Designing an antibody against a DUF6883 domain protein

The binder, an antibody Fv, covers a largely helical surface and its neighbouring loops on a DUF6883 domain-containing protein from Phenylobacterium sp. The patch mixes acidic and basic side chains with hydrophobic ones, including two adjacent phenylalanines.

The target sequence, possibly one domain of the protein: MRLPKGELAIVDDRKVIDYLLSSTHPIGRHKAQVFKSALGLTAEGAFFFKDELRRAAIEGEAEITGQDAYGVRFRIDFQLTLNSKTAVIRSAWLSPATDQPPVFLTAFVV

The starting design: VH: EVQLVESGGGLVQPGGSLRLSCAASGFDFGVYYMHWVRQAPGKGLEWVASINQGNGRISYADSVKGRFTISADTSKNTAYLQMNSLRAEDTAVYYCARFGYRAGGDSTSSGAFAYWGQGTLVTVSS VL: DIQMTQSPSSLSASVGDRVTITCRASQSISDYLAWYQQKPGKAPKLLIYSASTLQSGVPSRFSGSRSGTDFTLTISSLQPEDFATYYCQQSQYYPTWTFGQGTKVEIK

Folding the sequences together gives this model.
């Protein structure tokens, strides 16, 4: 299925730059190292990655992974090619119960 | 230091063609969007075209679709705008621009044009 | 597409005045709004990105704020070098990078 209101999806710059692609974040640095080794993707490519996440939110095949009072959680897997390398990215999203646009939670290389 | 330098502007007759170049230096070209933004005399800024080197995506403003072609040569760190079937309303200063990135201060994820060239004037007139 | 409506289209103010320029988006763009300054014959210069974050090297008299879909650029004390045209630009909905139509600030 498609992510509800995926064309309006919110990807927080701080999650991309300061967590997922940060070489110094206490927890996120482990994901950042995998993005770098698998794709050569670093904080310099943050807008490229945000653009790819936004595309995945619009065009990707979404799977429900959970639901609670805050809304429905979705998973979207997509291929990403950068620097002649290709990886599958698993992204997680929240569709809030308040009928607001979906919000990006996290991503990692599968 | 990041630099963008446009070239290729000039006077051309309606229906003619020009090719603009944007030479980039000072950072990794392959993960950045390159953009063309134009400004007609006495008018505001208008986005024209973009190319994403990381995924090969290209976008055009409706006003130029089918007439303009954006491309890039990563080995030369240069973006191009091929302009065909030029019209009087294409008269403008053409800027190349890109999103910002800098360790220690600037964010590339904002979609703000932090770097601009000096512009190159295209005049379409009989 | 997203419409960005700037107001006013022009204004005159004296050195030292507080100047406010408004940009309204036709739908939510979150914080993905930038402000630019352009002087005659020059390329635009980025002042503010992410609605309220000051670009490096920009004087602290410039500030930005957001209330819903309304965005404001404020110059707390207008200086002679602030005579320019100011543009907003949204970056939430790509590939179209929509600019406002501009606000010309003239010094009395």
């Amino acid at each position: 299925m498609r992510l509800p209101k995926g064309e309006l999806a919110i990807v927080d710059d701080r999650k991309v730059i300061d967590y997922l692609l940060s070489s110094t974040h206490p927890i996120g640095r482990h994901k950042a190292q995998v993005f770098k080794s698998a794709l050569g993707l670093t904080a310099e490519g943050a807008f490229f990655f945000k653009d790819e996440l936004r595309r995945a939110a619009i065009e990707g095949e979404a799977e429900i992974t959970g639901q609670d009072a805050y809304g429905v959680r979705f998973r979207i897997d997509f291929q990403l090619t950068l620097n002649s390398k290709t990886a599958v990215i698993r992204s997680a999203w929240l569709s809030p119960a308040t009928d607001q646009p979906p919000v990006f939670l996290t991503a990692f290389v599968v | 230091e990041v630099q963008l330098v446009e070239s290729g502007g000039g006077l051309v007759q309606p229906g003619g063609s020009l090719r603009l170049s944007c030479a980039a230096s000072g950072f990794d070209f392959g993960v950045y969007y390159m953009h063309w933004v134009r400004q007609a005399p006495g008018k505001g800024l208008e986005w024209v075209a973009s190319i994403n080197q990381g995924n090969g995506r290209i976008s055009y403003a409706d006003s130029v679709k089918g007439r303009f072609t954006i491309s890039a040569d990563t080995s030369k760190n240069t973006a191009y705008l091929q302009m065909n079937s030029l019209r009087a309303e294409d008269t403008a200063v053409y800027y190349c621009a890109r999103f910002g990135y800098r360790a220690g201060g600037d964010s590339t994820s904002s979609g703000a044009f932090a770097y601009w060239g000096q512009g190159t004037l295209v005049t379409v007139s009989s | 597409d997203i419409q960005m409506t700037q107001s006013p289209s022009s204004l005159s103010a004296s050195v030292g005045d507080r100047v406010t320029i408004t940009c309204r988006a036709s739908q939510s763009i979150s914080d993905y709004l930038a402000w630019y300054q352009q002087k005659p014959g020059k390329a635009p210069k980025l002042l503010i990105y992410s609605a309220s974050t000051l670009q490096s090297g920009v004087p602290s008299r410039f500030s930005g704020s957001r209330s819903g879909t309304d965005f404001t650029l404020t110059i707390s004390s207008l200086q002679p070098e602030d005579f320019a045209t100011y543009y907003c630009q949204q970056s939430q909905y790509y590939p179209t990078w929509t600019f406002g139509q501009g606000t010309k600030v003239e010094i009395k």

The prefixes H: and L: mark the binder's heavy and light chains, and unprefixed residues belong to the target. Numbering is sequential along each chain. No affinity measurements support what follows; structures and outcomes alike are predictions. Each variant is made from the running best, initially the starting design.

What is the net effect on binding when the running best is altered to give the H:F99H variant?

Prediction: A net gain in modelled binding. This CDR-H3 position rests against Phe47 with either ring, but histidine is smaller and more polar. The pose shifts, adding hydrogen bonds between the H:Gly54 and Asn83 backbones and from L:Tyr32 to Lys50, while some light-chain contacts with Leu8, Asp13 and Arg54 disappear. The benefit may come from this reseating. The variant becomes the running best.

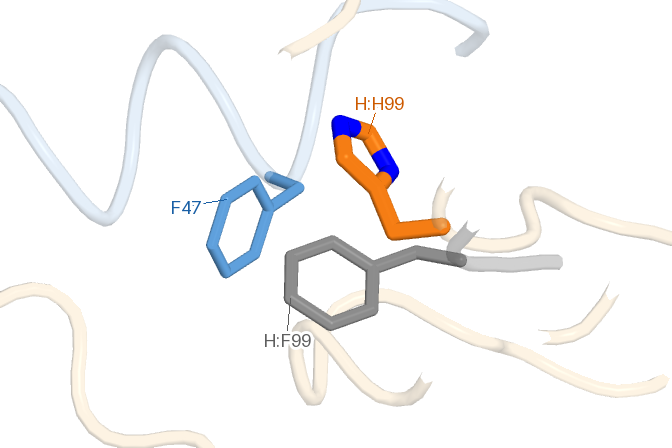
H:F99H beside Phe47, with the old side chain gray, the new one orange and the target blue. Each close-up shows one of several predicted models, with close polar atoms joined by dashes; the text counts only contacts that most of the models share.

Should I expect H:G111V to boost binding?

Prediction: No, expect a decline. H:Gly111 in CDR-H3 only grazes Phe47, whereas valine presses against it. The binder shifts and, despite new contacts elsewhere, loses the hydrogen bonds from H:Gly54 to Asn83 and from H:Asn55 to Glu52. The added bulk may push it out of a better position, and glycine stays.

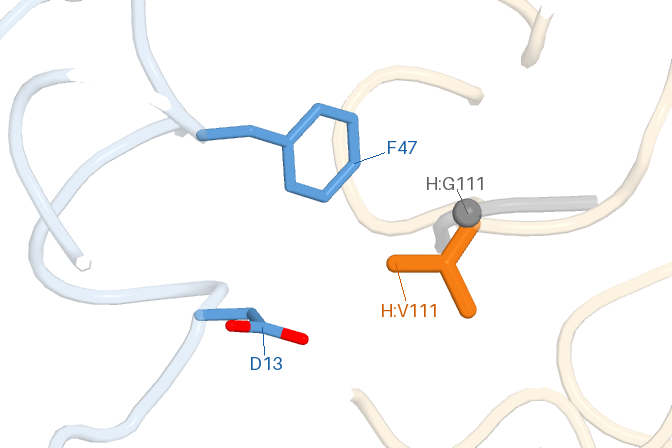
H:G111V with Asp13 and Phe47, the old binder superimposed on the new pose.

In which direction does L:S28P/L:Y93R shift affinity for the target?

Prediction: Upward; affinity likely rises. In CDR-L1, proline lies against Leu8, a nonpolar partner that serine hardly reaches. In CDR-L3, L:Tyr93 leans on Asp51 and Arg54, while arginine finds no steady partner. H:Tyr101 also picks up Ala43. The Leu8 contact is a plausible contributor, but the two substitutions cannot be judged separately. Both are carried forward.

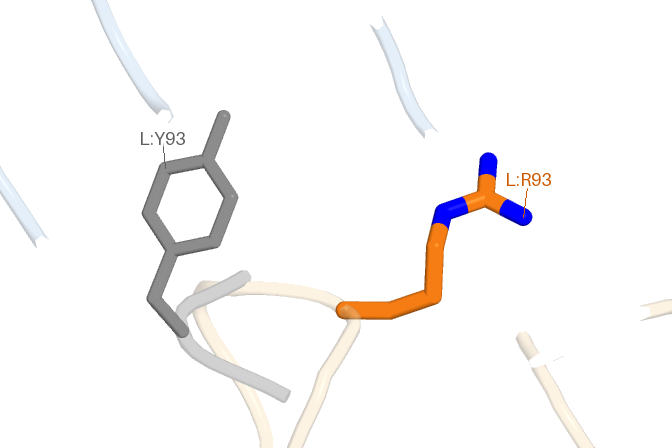
L:Y93R, the old binder superimposed on the new pose, with no target residue near enough to draw.

What's the binding outcome of H:G54Q/H:Y101P?

Prediction: A reduction is expected. Glutamine in CDR-H2 still hydrogen bonds to the Asn83 backbone and adds contact with Leu82. Proline in CDR-H3 gives up tyrosine's packing against Ala43 and Glu44 and its bond to the Glu44 backbone. H:Val31 also loses Gly45 and Leu82, and H:Asn55 loses Phe48. Removing glycine or adding proline can restrict a loop's shape, so either could be responsible. Neither is kept.

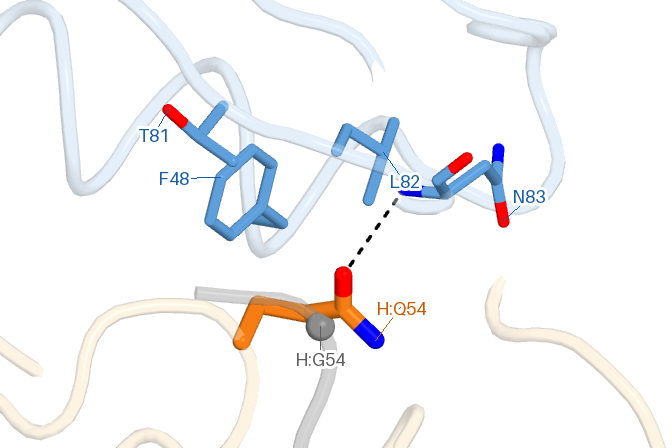
H:G54Q with Phe48, Thr81, Leu82 and Asn83.

What is the net effect on binding of altering the running best by H:N52I/H:Y101N?

Prediction: A net gain in computed binding. In CDR-H2, isoleucine keeps asparagine's contact with Phe48, and its hydrocarbon side chain may suit that ring better. H:Asn101 merely brushes Glu44, without tyrosine's packing or hydrogen bond, and H:Ser109 loses its bond to Asp13. The tyrosine is evidently dispensable in this pairing, though neither substitution can take sole credit. Both join the running best.

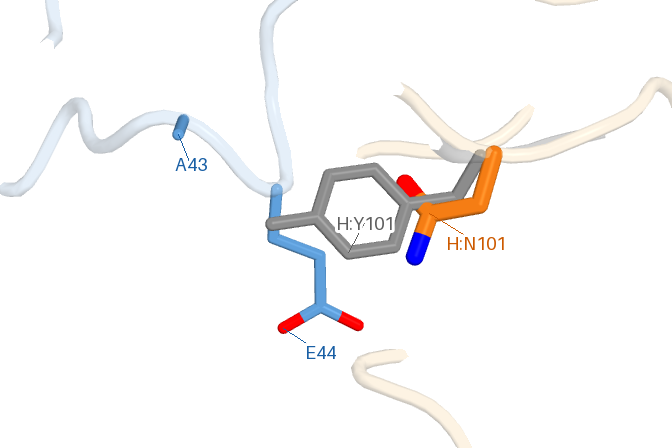
H:Y101N with Ala43 and Glu44.

Should I expect H:V31T/H:S110P to boost binding?

Prediction: No, a decline is likely. H:Val31 in CDR-H1 nestles against Glu44, Gly45 and Leu82, but the similarly sized, more polar threonine retains only Leu82. In CDR-H3, proline turns serine's glancing contact with Phe47 into packing. H:Asn55 trades its bond to Glu52 for one to the Thr81 backbone. Lost valine contacts or a stiffer CDR-H3 could explain the result. The running best is unchanged.

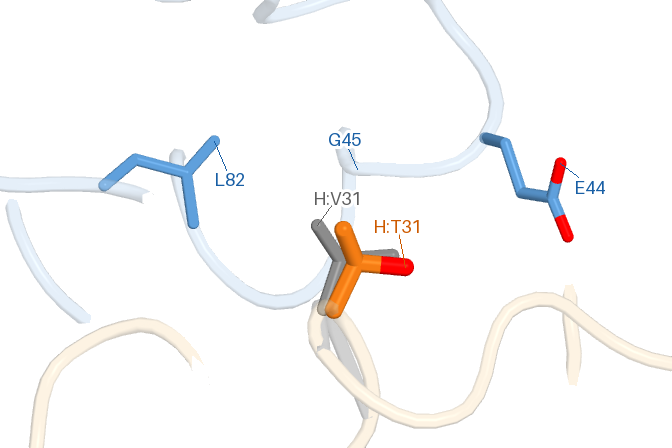
H:V31T with Glu44, Gly45 and Leu82.

In which direction does H:G54F/H:G111T shift affinity?

Prediction: Downward; affinity likely drops sharply. In the running best, H:Gly54 bonds backbone to backbone with Asn83, and H:Gly111 just reaches Phe47. The variant cannot be placed reliably on the target, so its contacts are unknown. Crowding at either former glycine is possible but remains a guess. Both glycines stay.

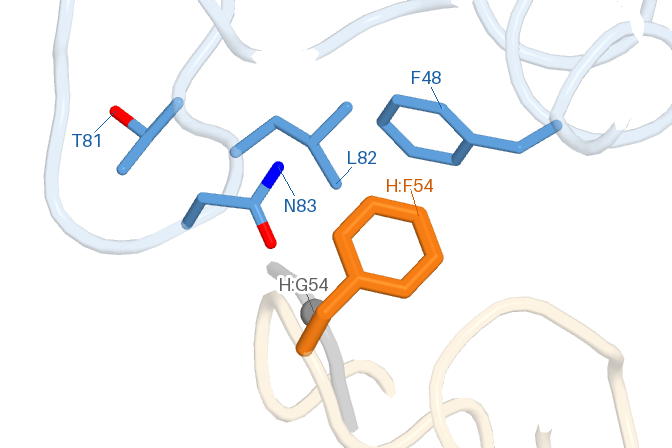
H:G54F with Phe48, Thr81, Leu82 and Asn83.

What's the binding outcome of H:N101R/L:R93Y?

Prediction: A likely reduction. H:Arg101 has no lasting contact, where asparagine brushes Glu44. The restored L:Tyr93 only skims Arg54, where arginine skims both Glu7 and Arg54. H:Ser109 regains its bond to Asp13. These small contact changes do not explain the result, and the variant is set aside.

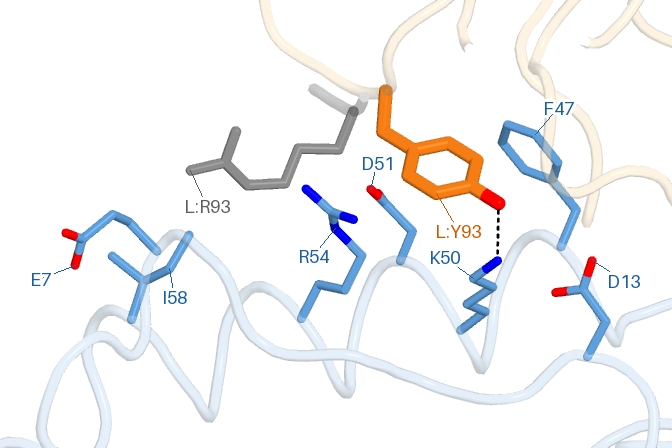
L:R93Y with Glu7, Asp13, Phe47, Lys50, Asp51, Arg54 and Ile58.

What is the net effect on binding when the running best becomes the H:G111S variant?

Prediction: A net loss in modelled binding. Serine sits against Phe47, which glycine scarcely meets, and other contacts hold. Since both small, polar serine and nonpolar valine fare worse, this spot seems to favor either the absence of a side chain or glycine's backbone freedom. Glycine is retained.

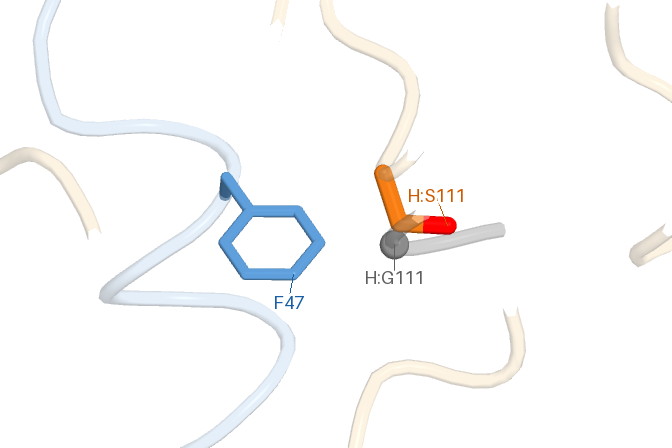
H:G111S beside Phe47.

Should I expect H:H99E to boost binding?

Prediction: No, expect a steep decline. Glutamate still contacts Phe47, but it replaces a ring with a negative charge that is probably costly to bury against a hydrophobic face. H:Asn101 and L:Arg93 now meet Phe47 too, while H:Arg102 loses Ile17 and L:Pro28 loses Leu8. Histidine stays.

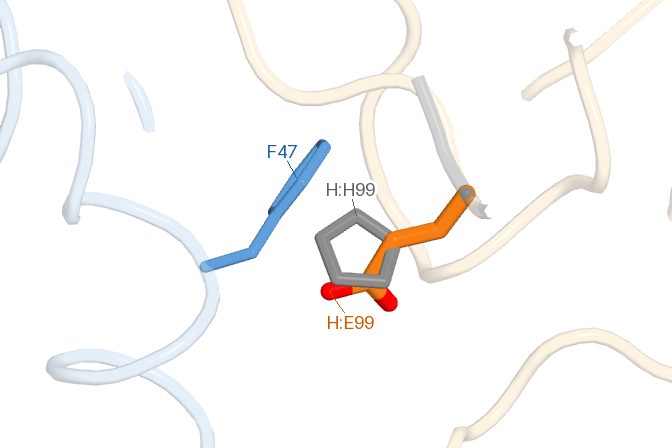
H:H99E beside Phe47.

Which way does H:R57I/H:H99R shift affinity for the target?

Prediction: Downward; affinity likely falls a long way. H:Arg57 in CDR-H2 forms a salt bridge with Glu52 while lying against the like-charged Arg55, and H:His99 rests on Phe47. No trustworthy pose emerges for the variant. Isoleucine cannot make that salt bridge, and a long, charged arginine may fit poorly beside Phe47, but their effects cannot be separated. Neither is carried forward.

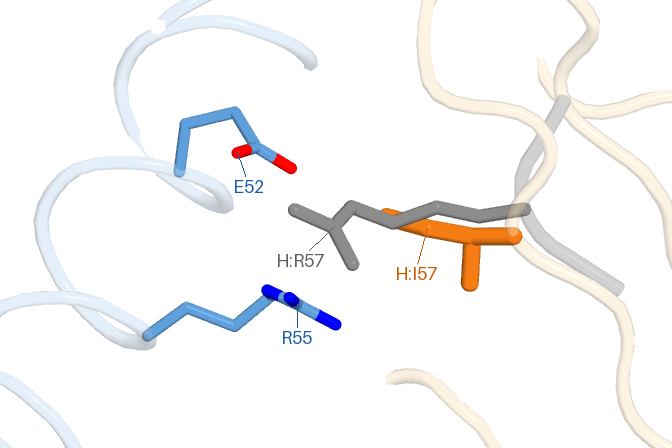
H:R57I with Glu52 and Arg55.

What's the binding outcome of H:G111R/L:Y94D?

Prediction: A reduction in computed binding. Unlike glycine, H:Arg111 packs against Phe47 and forms a salt bridge with Asp51. In CDR-L3, aspartate hardly reaches Arg55, on which tyrosine rests, so their opposite charges yield no salt bridge. L:Pro28 also loses Leu8. The result fits a preference for H:Gly111, although the aspartate may contribute. The running best stands.

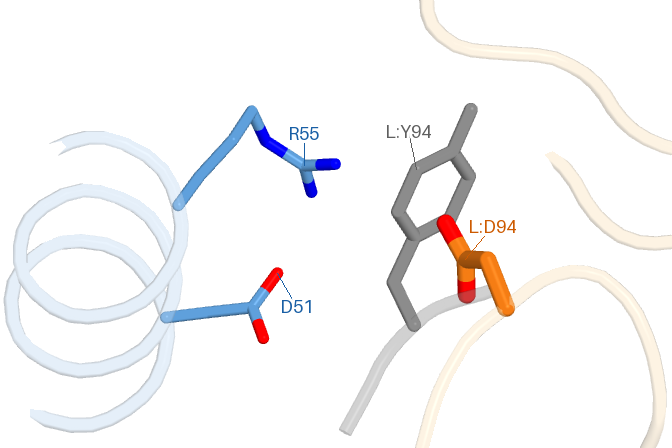
L:Y94D with Asp51 and Arg55.

What is the net effect on binding of altering the running best by L:Y94A?

Prediction: A net gain is expected. Tyrosine's packing against Arg55 goes, and the backbone of L:Ala94 hydrogen bonds to Asp51. H:Asn55 also switches its bond from Glu52 to the Thr81 backbone. A small, uncharged side chain may let the loop settle closer to the acidic Asp51. This variant becomes the running best.

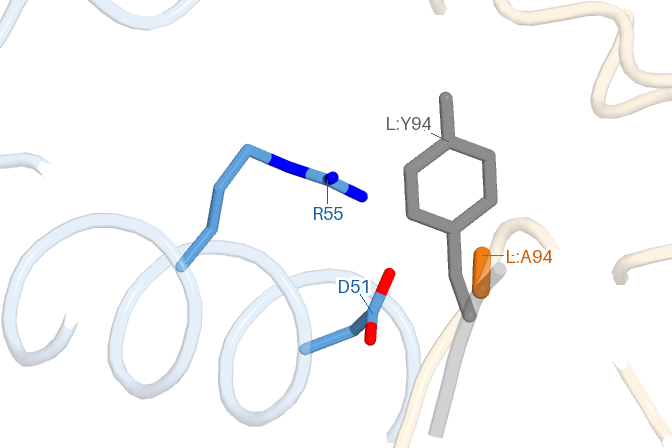
L:Y94A with Asp51 and Arg55.

Should I expect H:H99Y to boost binding?

Prediction: No, expect a large decline. Tyrosine lies against Phe47 as histidine does, so the contacts do not explain the drop. Since phenylalanine also trails histidine, a six-membered ring may be too bulky here. The substitution is not kept.

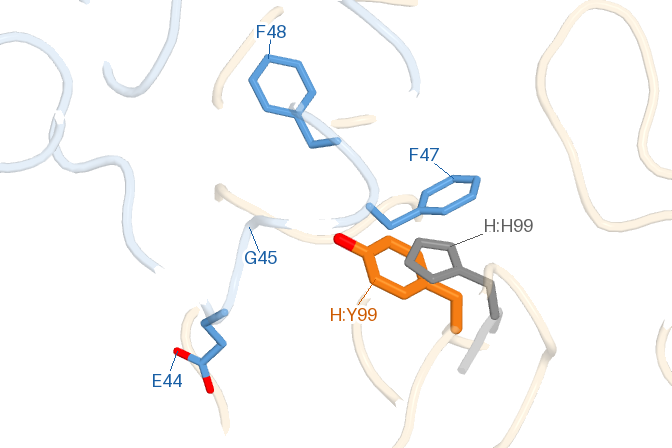
H:H99Y with Glu44, Gly45, Phe47 and Phe48.

The overall best design carries H:N52I/H:F99H/H:Y101N/L:S28P/L:Y93R/L:Y94A. It is predicted to bind far better than the starting design, with moderate confidence in its modelled interface.

The final design: VH: EVQLVESGGGLVQPGGSLRLSCAASGFDFGVYYMHWVRQAPGKGLEWVASIIQGNGRISYADSVKGRFTISADTSKNTAYLQMNSLRAEDTAVYYCARHGNRAGGDSTSSGAFAYWGQGTLVTVSS VL: DIQMTQSPSSLSASVGDRVTITCRASQPISDYLAWYQQKPGKAPKLLIYSASTLQSGVPSRFSGSRSGTDFTLTISSLQPEDFATYYCQQSQRAPTWTFGQGTKVEIK

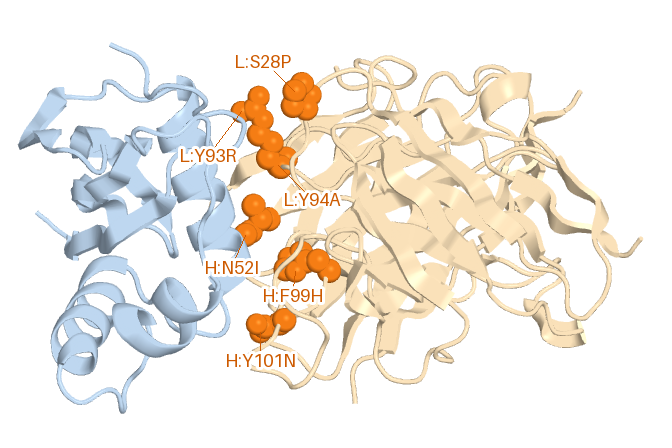
The whole final complex, with the target pale blue, the binder pale orange and the side chains that differ from the start as orange spheres.

The predictions favor an interface built around Phe47 and Phe48. H:Tyr33, H:His99 and L:Trp97 meet Phe47, with histidine preferred over phenylalanine, tyrosine and glutamate at H:99. H:Ile52 and H:Asn55 cover Phe48. Nonpolar side chains also meet the target's leucines, H:Val31 at Leu82 and L:Pro28 at Leu8, although the support for these two and for H:Ile52 comes only from paired substitutions. The same caution applies to H:Asn101 and L:Arg93, which end up bonding to the Glu44 backbone and resting on Ile58, respectively.

Polar contacts complete the modelled site. H:Tyr32 and H:Tyr33 hydrogen bond to Glu44 and Asp51, and H:Arg57 and H:Arg102 form salt bridges with Glu52 and Asp18, though none is tested alone. Where the loops approach closely, the predictions favor small residues: H:Gly111 by Phe47, L:Ala94 by Asp51 and, less certainly, H:Gly54 by Asn83. They argue against a charged side chain or larger ring at H:99, and against replacing H:Gly111 even when doing so adds contact with Phe47.